The starting design was a 91-residue minibinder that lay against both the helices and the strands of its target, prefoldin subunit 6 from Chlamydomonadales.

Target sequence: MSEMESLRVSLNKEAEAYRVIQSEMTKLVTTRTRLQSQVNENEMVLEELNRLDDEASVFKMIGPALIKQDLVEAKSNVNKRIEYIKGEIDRLDKQLKGLESKSKDKENEVMKAQRKLQSLVQGS

Starting design: SSPERLRQFTIRKLEEALKKVKDPEAKEIIREMIDALKKNDLNAFVELMKKAFRKGKLKEIERAAGMFVLVVPDKNGNPVMVMVYALLPGE

Backbone model:
């Protein structure tokens, strides 16, 4: 296999790896957007619970039954859900940073292969 | 307002569930729940939750919507606000 043919094979391989990384990043960004929306919505629930006076009753619906829930506990439960979802967002942000680094590395490999291939064509 | 935004959020969750649920009876109950919320008929919504339970569909609906339901009544016991929040893993 000539040096030119080897570089073309390598370039195609690296370009495909780049596209796979971009596809995975897109999926993670979509998931992150959904999770951020859930955080915003649950923060709205917490705001409404905070506006209730101490005498207000809150009930959780379990099957056909309405079970009175302590207001402090209800706030704690909603906040726990917010904290869990924020933790998932943090995990996704770390994954995205890793993929961004890999994407940049693959972009640089593609550019190096393109320049070397171009040099071989012009040198002939 | 916040109560209207919370009601619209619940409608969106149920519309998502409608896309996931395959059972025709569960789909119809979800449609009725959405209609009740659009009319701001919280009593009808609570009764539809009970109907879903009696028909054995409530668990499927809650999992498809990914939500729990909280009810805030007035002093006479009539629901004046309904709130939902996301299920945690294992719920």
């Amino acid at each position: 296999m000539s040096e030119m043919e080897s570089l073309r094979v390598s370039l195609n391989k690296e370009a495909e790896a780049y596209r796979v990384i971009q596809s995975e990043m897109t999926k993670l960004v979509t998931t992150r957007t959904r999770l951020q929306s859930q955080v915003n919505e649950n923060e709205m629930v917490l705001e409404e619970l905070n506006r209730l006076d101490d005498e207000a009753s809150v009930f959780k619906m379990i099957g056909p039954a309405l079970i009175k829930q302590d207001l402090v506990e209800a706030k704690s439960n909603v906040n726990k859900r917010i904290e869990y979802i924020k933790g998932e967002i943090d995990r996704l942000d770390k994954q995205l940073k890793g993929l961004e680094s890999k994407s940049k590395d693959k972009e640089n490999e593609v550019m190096k292969a393109q320049r070397k291939l171009q040099s071989l064509v012009q040198g002939s | 307002s916040s109560p209207e935004r919370l009601r619209q959020f619940t409608i969106r969750k149920l519309e998502e569930a409608l896309k996931k649920v395959k059972d025709p009876e569960a789909k119809e109950i979800i449609r009725e729940m959405i209609d009740a919320l659009k009319k701001n008929d919280l009593n009808a919504f609570v009764e539809l939750m009970k109907k879903a339970f009696r028909k054995g569909k409530l668990k499927e609906i809650e999992r498809a919507a990914g939500m729990f339901v909280l009810v805030v009544p007035d002093k006479n016991g009539n629901p004046v606000m309904v709130m939902v929040y996301a299920l945690l893993p294992g719920e």

The binder's first strand paired with a target strand through backbone hydrogen bonds, from V69 to target M61 and from V71 to target F59. Its first helix, second strand and tail rested on the target's helices, while its third and fourth helices covered target M61 and the loop beyond. All structures were computed, and each effect came from comparing predicted interfaces rather than from measurement. Each variant was made from the best design so far, called the parent. Residues belong to the binder unless marked as the target's.

V46->Y, F68->Q and Y85->E together were a probable impairment to binding. In the parent, F68 in the first strand lay against target K60 and R81, Y85 in the second also met target R81, and V46 in the third helix grazed target M61. The variant could not be placed reliably on the target, so its contacts offered no explanation, and it was dropped.

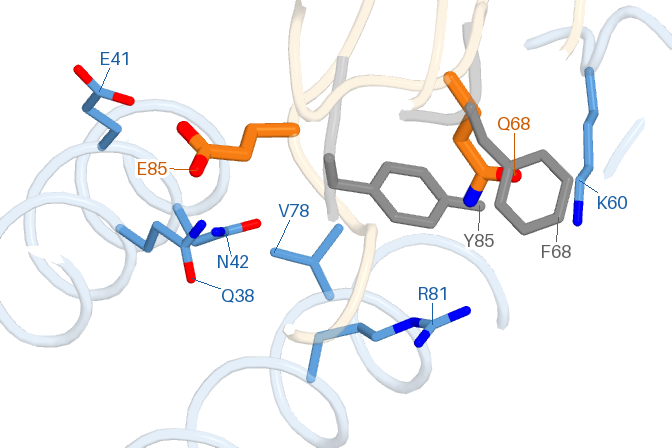
Y85->E and F68->Q near target N42, K60, V78 and R81, with old side chains in gray, new ones in orange and target residues in blue. In every panel, a dashed line is a polar contact in that particular model; the description keeps to bonds found in a majority of the models.

P73->K was predicted to enhance affinity greatly. Both residues, in the first strand, leaned on target F59, but lysine added a backbone hydrogen bond to target S57. Proline lacks an amide hydrogen, so replacing it probably let the strand pairing extend. Among other shifts, K75 reached target E55 and the backbone of A86 bonded to target N42. This variant became the parent.

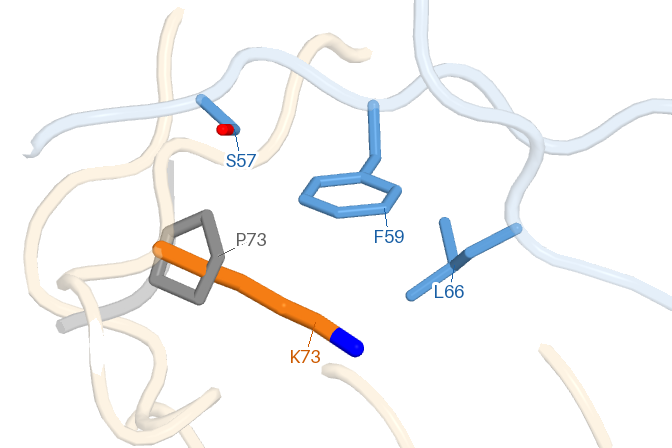
P73->K beside target S57, F59 and L66.

Following F53->G and Y85->V, the modelled complex was more stable, and both edits were carried forward. Glycine in the third helix gave up most of the ring's contact with target G63 and P64. Valine kept tyrosine's contact with target V78 but left target R81, which F68 now touched. Less bulk may have let the binder settle more comfortably, though neither edit was tested alone.

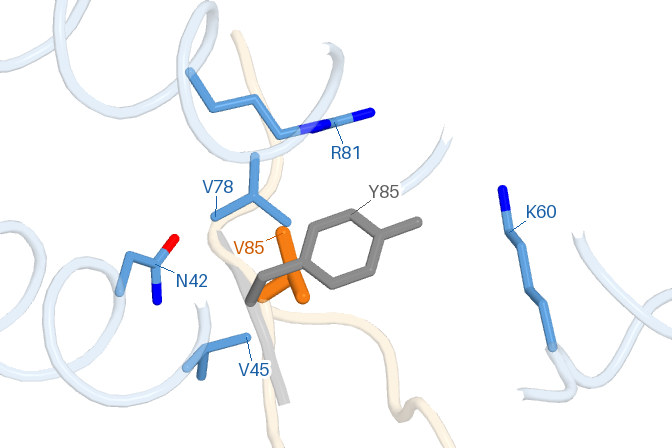
Y85->V among target N42, V45, V78 and R81.

F9->N with M49->Q was a probable wash and was not kept. Position 9 in the first helix still touched target E41, and position 49 in the third still touched target M61. K13 gained a salt bridge to target E41, while V85 lost target V78. Neither edited site appeared to require a hydrophobic side chain.

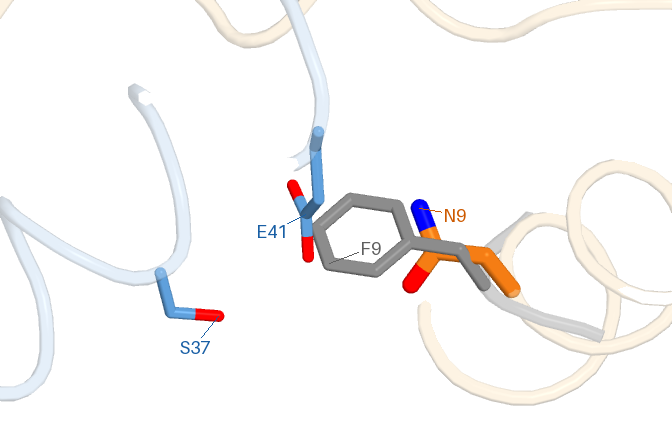
F9->N near target S37 and E41.

L6->I was predicted to preserve affinity. Leucine in the first helix lay against target M44 and E48, whereas isoleucine met target M44 and V45, leaving P3 to cover target E48. The two isomers seemed to serve this helical surface equally well, and the parent stood.

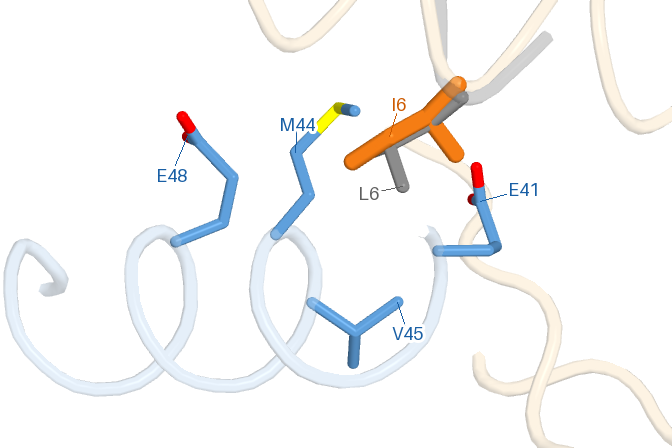
L6->I facing target M44, V45 and E48.

Following V46->M, F68->E and K73->D, the computed complex was far less stable, and the variant was discarded. M46 reached target L66, E68 formed salt bridges with target K60 and R81, and D73 kept lysine's contacts with target S57 and F59. However, K75 lost a backbone hydrogen bond to target E55. Aspartate generally suits strands poorly and may have loosened that end of the pairing, but the contacts at the edited sites did not explain so large a decline.

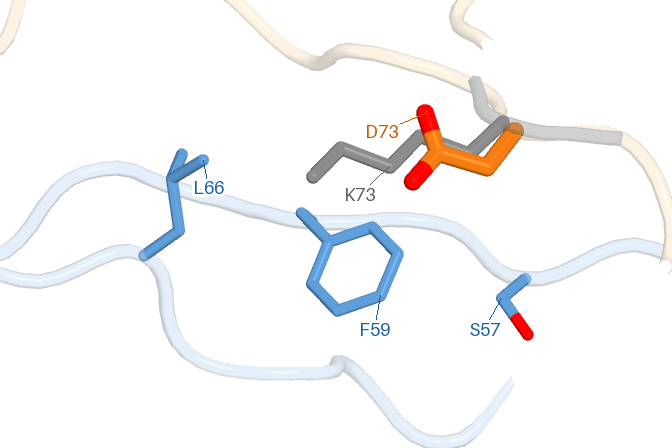
K73->D beside target S57, F59 and L66.

F68->L with A86->M probably made no difference to binding. Leucine only brushed target K60 and R81, where the ring had rested. Methionine in the second strand kept alanine's contact with target Q38 and its backbone bonds to target N42 and R81, and also reached target I85. A loss and a gain may have cancelled, or both may have been minor. Neither edit was retained.

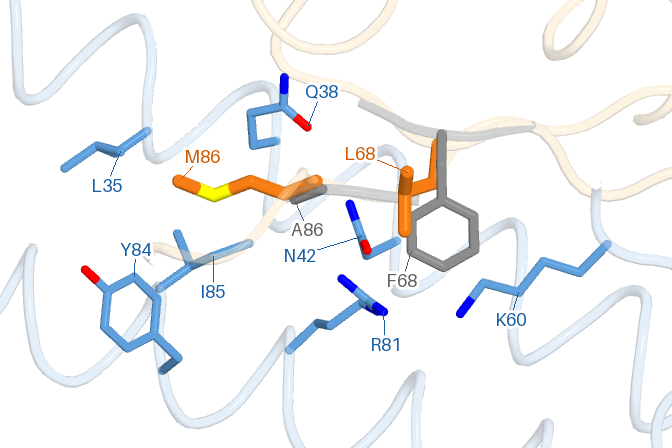
A86->M and F68->L with target Q38, N42, K60, R81 and I85.

L70->I was expected to leave affinity at the parent's level and was not adopted. This first-strand position held on to target V58 but lost target K60, while M83 picked up target E48. Isoleucine is hydrophobic and at home in strands, which may explain why it was tolerated.

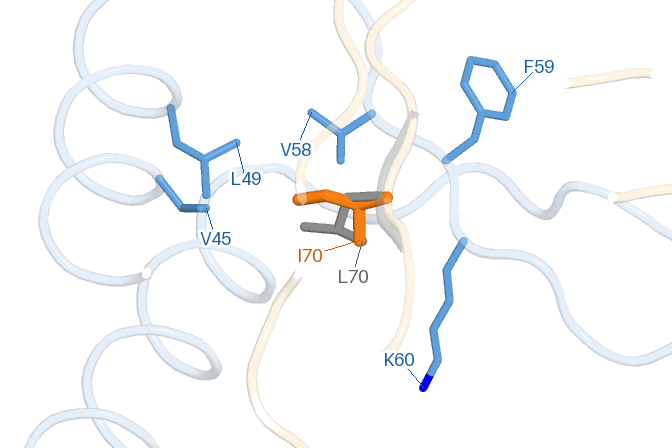
L70->I next to target V58, F59 and K60.

Following F9->L, E62->Q and V84->P, the predicted complex was more stable, and this variant became the parent. Leucine maintained the contact with target E41, and position 62 in the fourth helix lost its faint touch on target M61. In the second strand, proline gave up valine's contact with target E41 and only skimmed target N42 and V45. K13 gained a salt bridge to target E41, perhaps because there was more room. That bridge had also appeared in the F9->N variant without a net benefit, so it was at most a partial explanation.

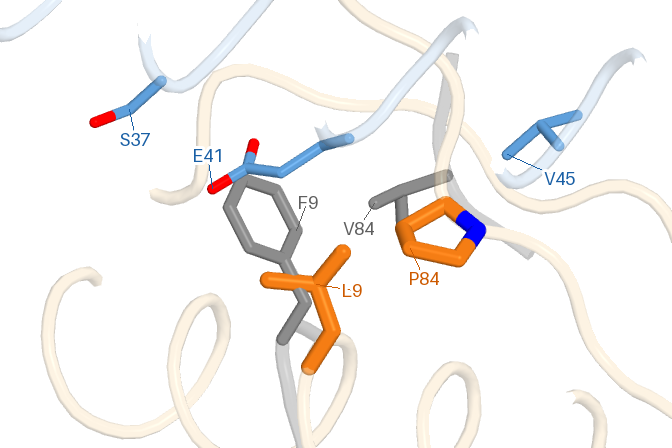
V84->P and F9->L around target S37, E41 and V45.

K50->A with A86->M was a probable wash, leaving the parent unchanged. Alanine in the third helix touched target M61 as lysine had. M86 spread across target Q38, E41 and N42, keeping the backbone bond to target N42 but losing the one to target R81. The added side-chain contact brought no evident net gain.

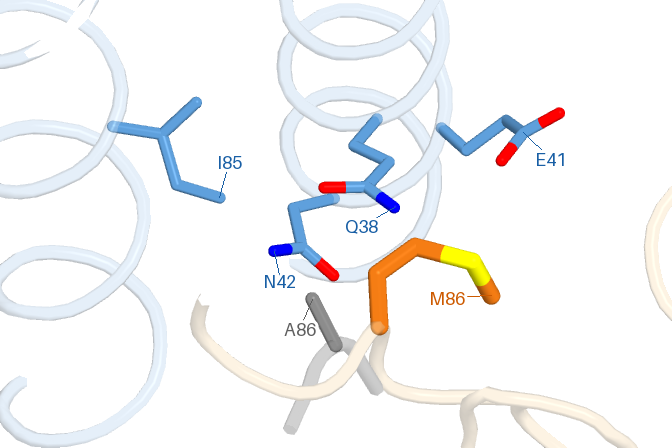
A86->M among target Q38, E41, N42 and I85.

V69->W, K73->I and V85->S were predicted to reduce affinity sharply and were rejected. Tryptophan, like valine before it, made only glancing contact with the target strand, and I73 preserved the contacts with target S57 and F59. Serine traded hydrophobic contact with target V78 for a hydrogen bond to target N42, which lost its bond to the A86 backbone. The links from K13 to target E41 and from S2 to target R51 also disappeared. A polar residue at 85 may have competed for target N42, although the other edits could have contributed as much.

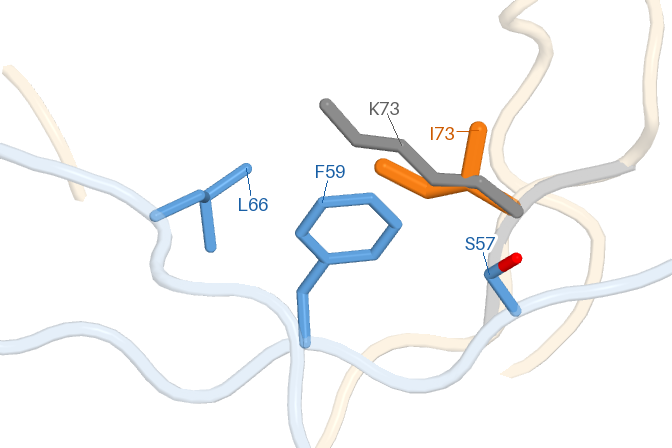
K73->I beside target S57, F59 and L66.

Following M49->V, F68->E and M83->W, the modelled complex was less stable, so the parent was retained. V49 still met target M61, and E68 replaced the ring's packing against target K60 and R81 with salt bridges. In the second strand, W83 added target E48 and L52 to methionine's partners, target V45 and L49, while V72 lost target L52. Tryptophan may have crowded out that neighbor, or the salt bridges may not have repaid the cost of stripping water from glutamate.

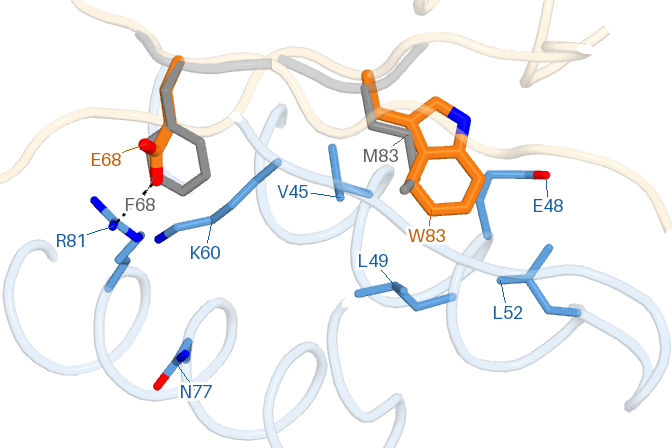
M83->W and F68->E with target V45, E48, L49, L52, K60 and R81.

V71->I probably left binding as it was. The backbone hydrogen bond to target F59 persisted, and the extra methyl group found no new partner. This was consistent with a position that works mainly through its backbone, and valine stayed.

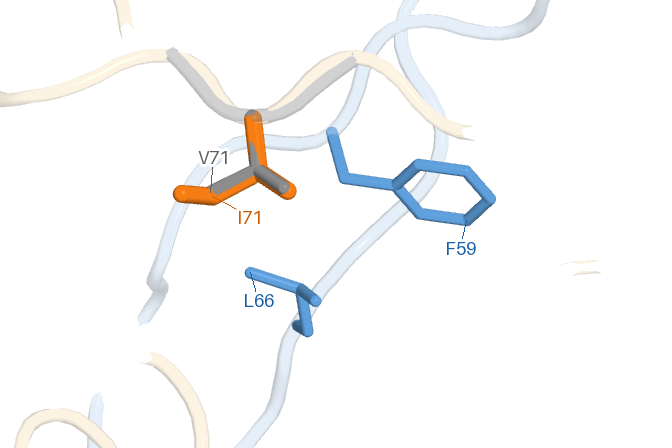
V71->I near target F59 and L66.

S2->E, L58->K and V85->M were predicted to reduce affinity relative to the parent and were not kept. Serine in the first helix had hydrogen-bonded to target E48 and R51. Glutamate lost those bonds and placed a negative charge near target E47 and E48. K58 in the fourth helix stayed on target M61 and bonded to the backbone of target G63, while M85 touched target V45 as well as target V78. Repulsion at position 2 was a plausible cause, though it was not isolated.

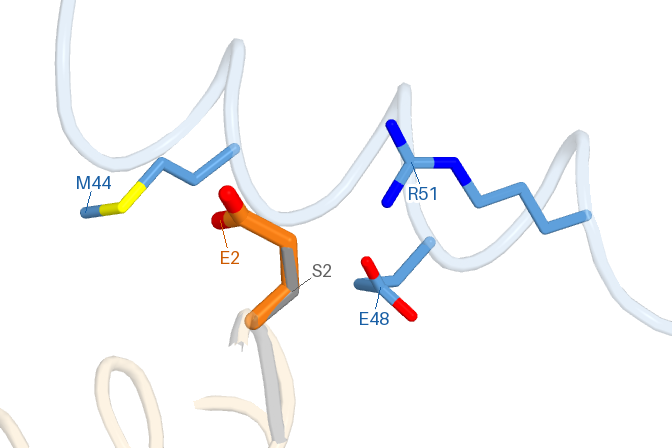
S2->E facing target M44, E48 and R51.

Following L6->F and F68->L, the computed complex was about equally stable, and the parent stood. Phenylalanine added target V45 to the existing contacts with target M44 and E48, while L68 retained target K60 but not target R81. Both sites appeared to accept hydrophobic side chains of differing size.

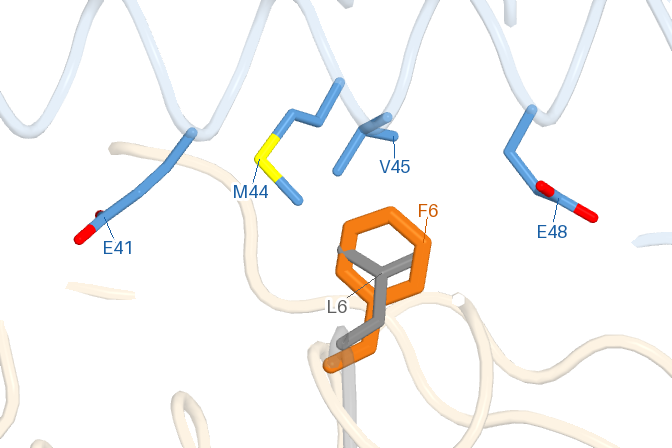
L6->F against target M44, V45 and E48.

L70->P with E91->K was a probable impairment and was set aside. Leucine had rested on target K60 and V58, whereas proline merely grazed target V58 and F59. In the tail, lysine forfeited the salt bridge to target R81 and found no lasting partner. Proline could have distorted the paired strand, and the reversed charge would be unwelcome near arginine, so either edit might account for the result.

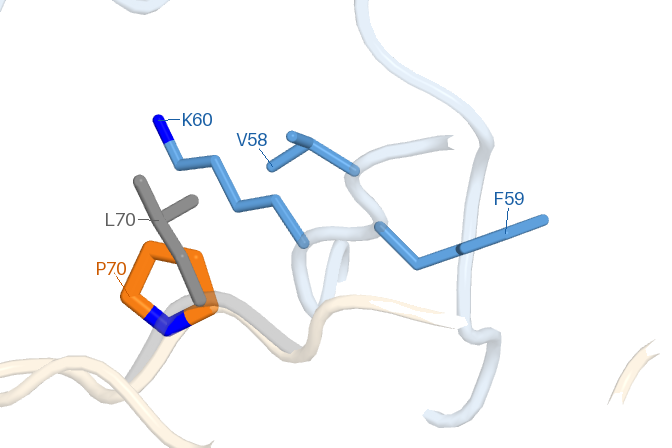
L70->P alongside target V58, F59 and K60.

V72->I and P84->A were predicted to preserve affinity and were not carried forward. Isoleucine in the first strand kept target L52 and added target V58, while alanine skimmed target N42 and V45 as proline had. Elsewhere, some packing was gained, but hydrogen bonds to target R51 and R81 were lost. The proline ring itself did not seem essential at 84.

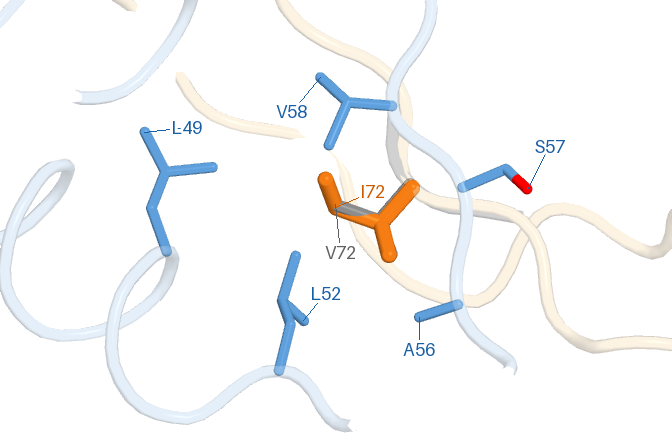
V72->I near target L49, L52 and V58.

Following V71->I, V85->F and P89->D, the modelled complex was less stable, and the edits were dropped. I71 kept its backbone bond and reached target L66, and F85 touched target V45 in addition to target V78. Aspartate in the tail lost proline's contact with target Y84. Since V71->I alone had been neutral, the likelier causes were that lost contact or excess bulk at 85.

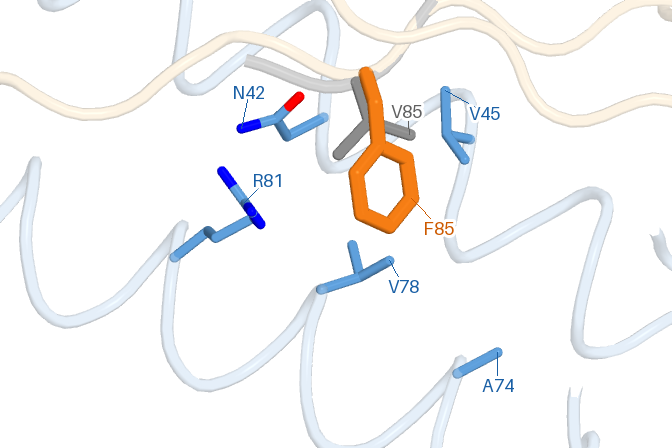
V85->F among target N42, V45, V78 and R81.

The best design overall carried F9->L, F53->G, E62->Q, P73->K, V84->P and Y85->V. It was predicted to bind far better than the start, and its interface was modelled with confidence.

Final design: SSPERLRQLTIRKLEEALKKVKDPEAKEIIREMIDALKKNDLNAFVELMKKAGRKGKLKEIQRAAGMFVLVVKDKNGNPVMVMPVALLPGE

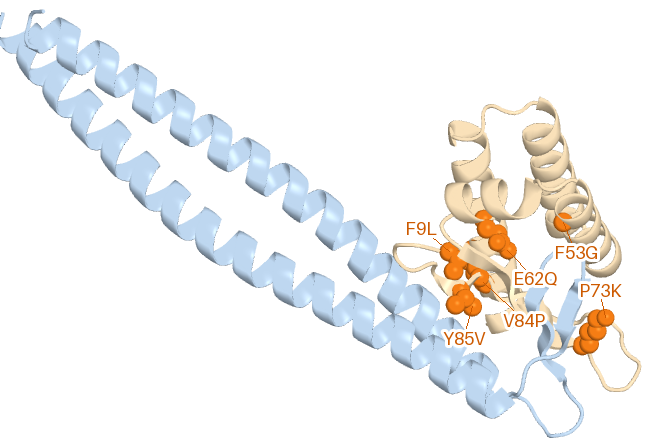
The whole final complex, with the target in pale blue, the binder in pale orange and side chains that differ from the start as orange spheres.

Against this target, the predictions favored above all a binder strand paired with the target's own, through backbone bonds from position 71 to target F59 and from 73 to target S57. Replacing proline with lysine at 73 was the only gain traced to a single edit. Variants with aspartate or isoleucine there kept the bond yet fared far worse alongside other edits, so lysine remained the supported choice. Along the same strand, aliphatic side chains suited positions 70 and 72, against target V58 and L52. Phenylalanine or leucine suited 68, near target K60 and R81.

On the target's helices, the predictions favored hydrophobic residues at 6 and 83, for target M44, V45 and L49, and a compact valine at 85 for target V78. Polar links surrounded this packing: S2 to target E48 and R51, K13 to target E41, the backbone of 86 to target N42 and R81, and E91 to target R81. L88 and P89 covered target Y84.

The choices to avoid were less certain, because each came with other edits. They included proline at 70, an acid at 2 or 89, glutamate or glutamine at 68, tryptophan at 69 or 83, a polar or bulky residue at 85, and lysine at 91. Extra contacts from larger side chains, or new salt bridges, did not reliably improve predicted binding.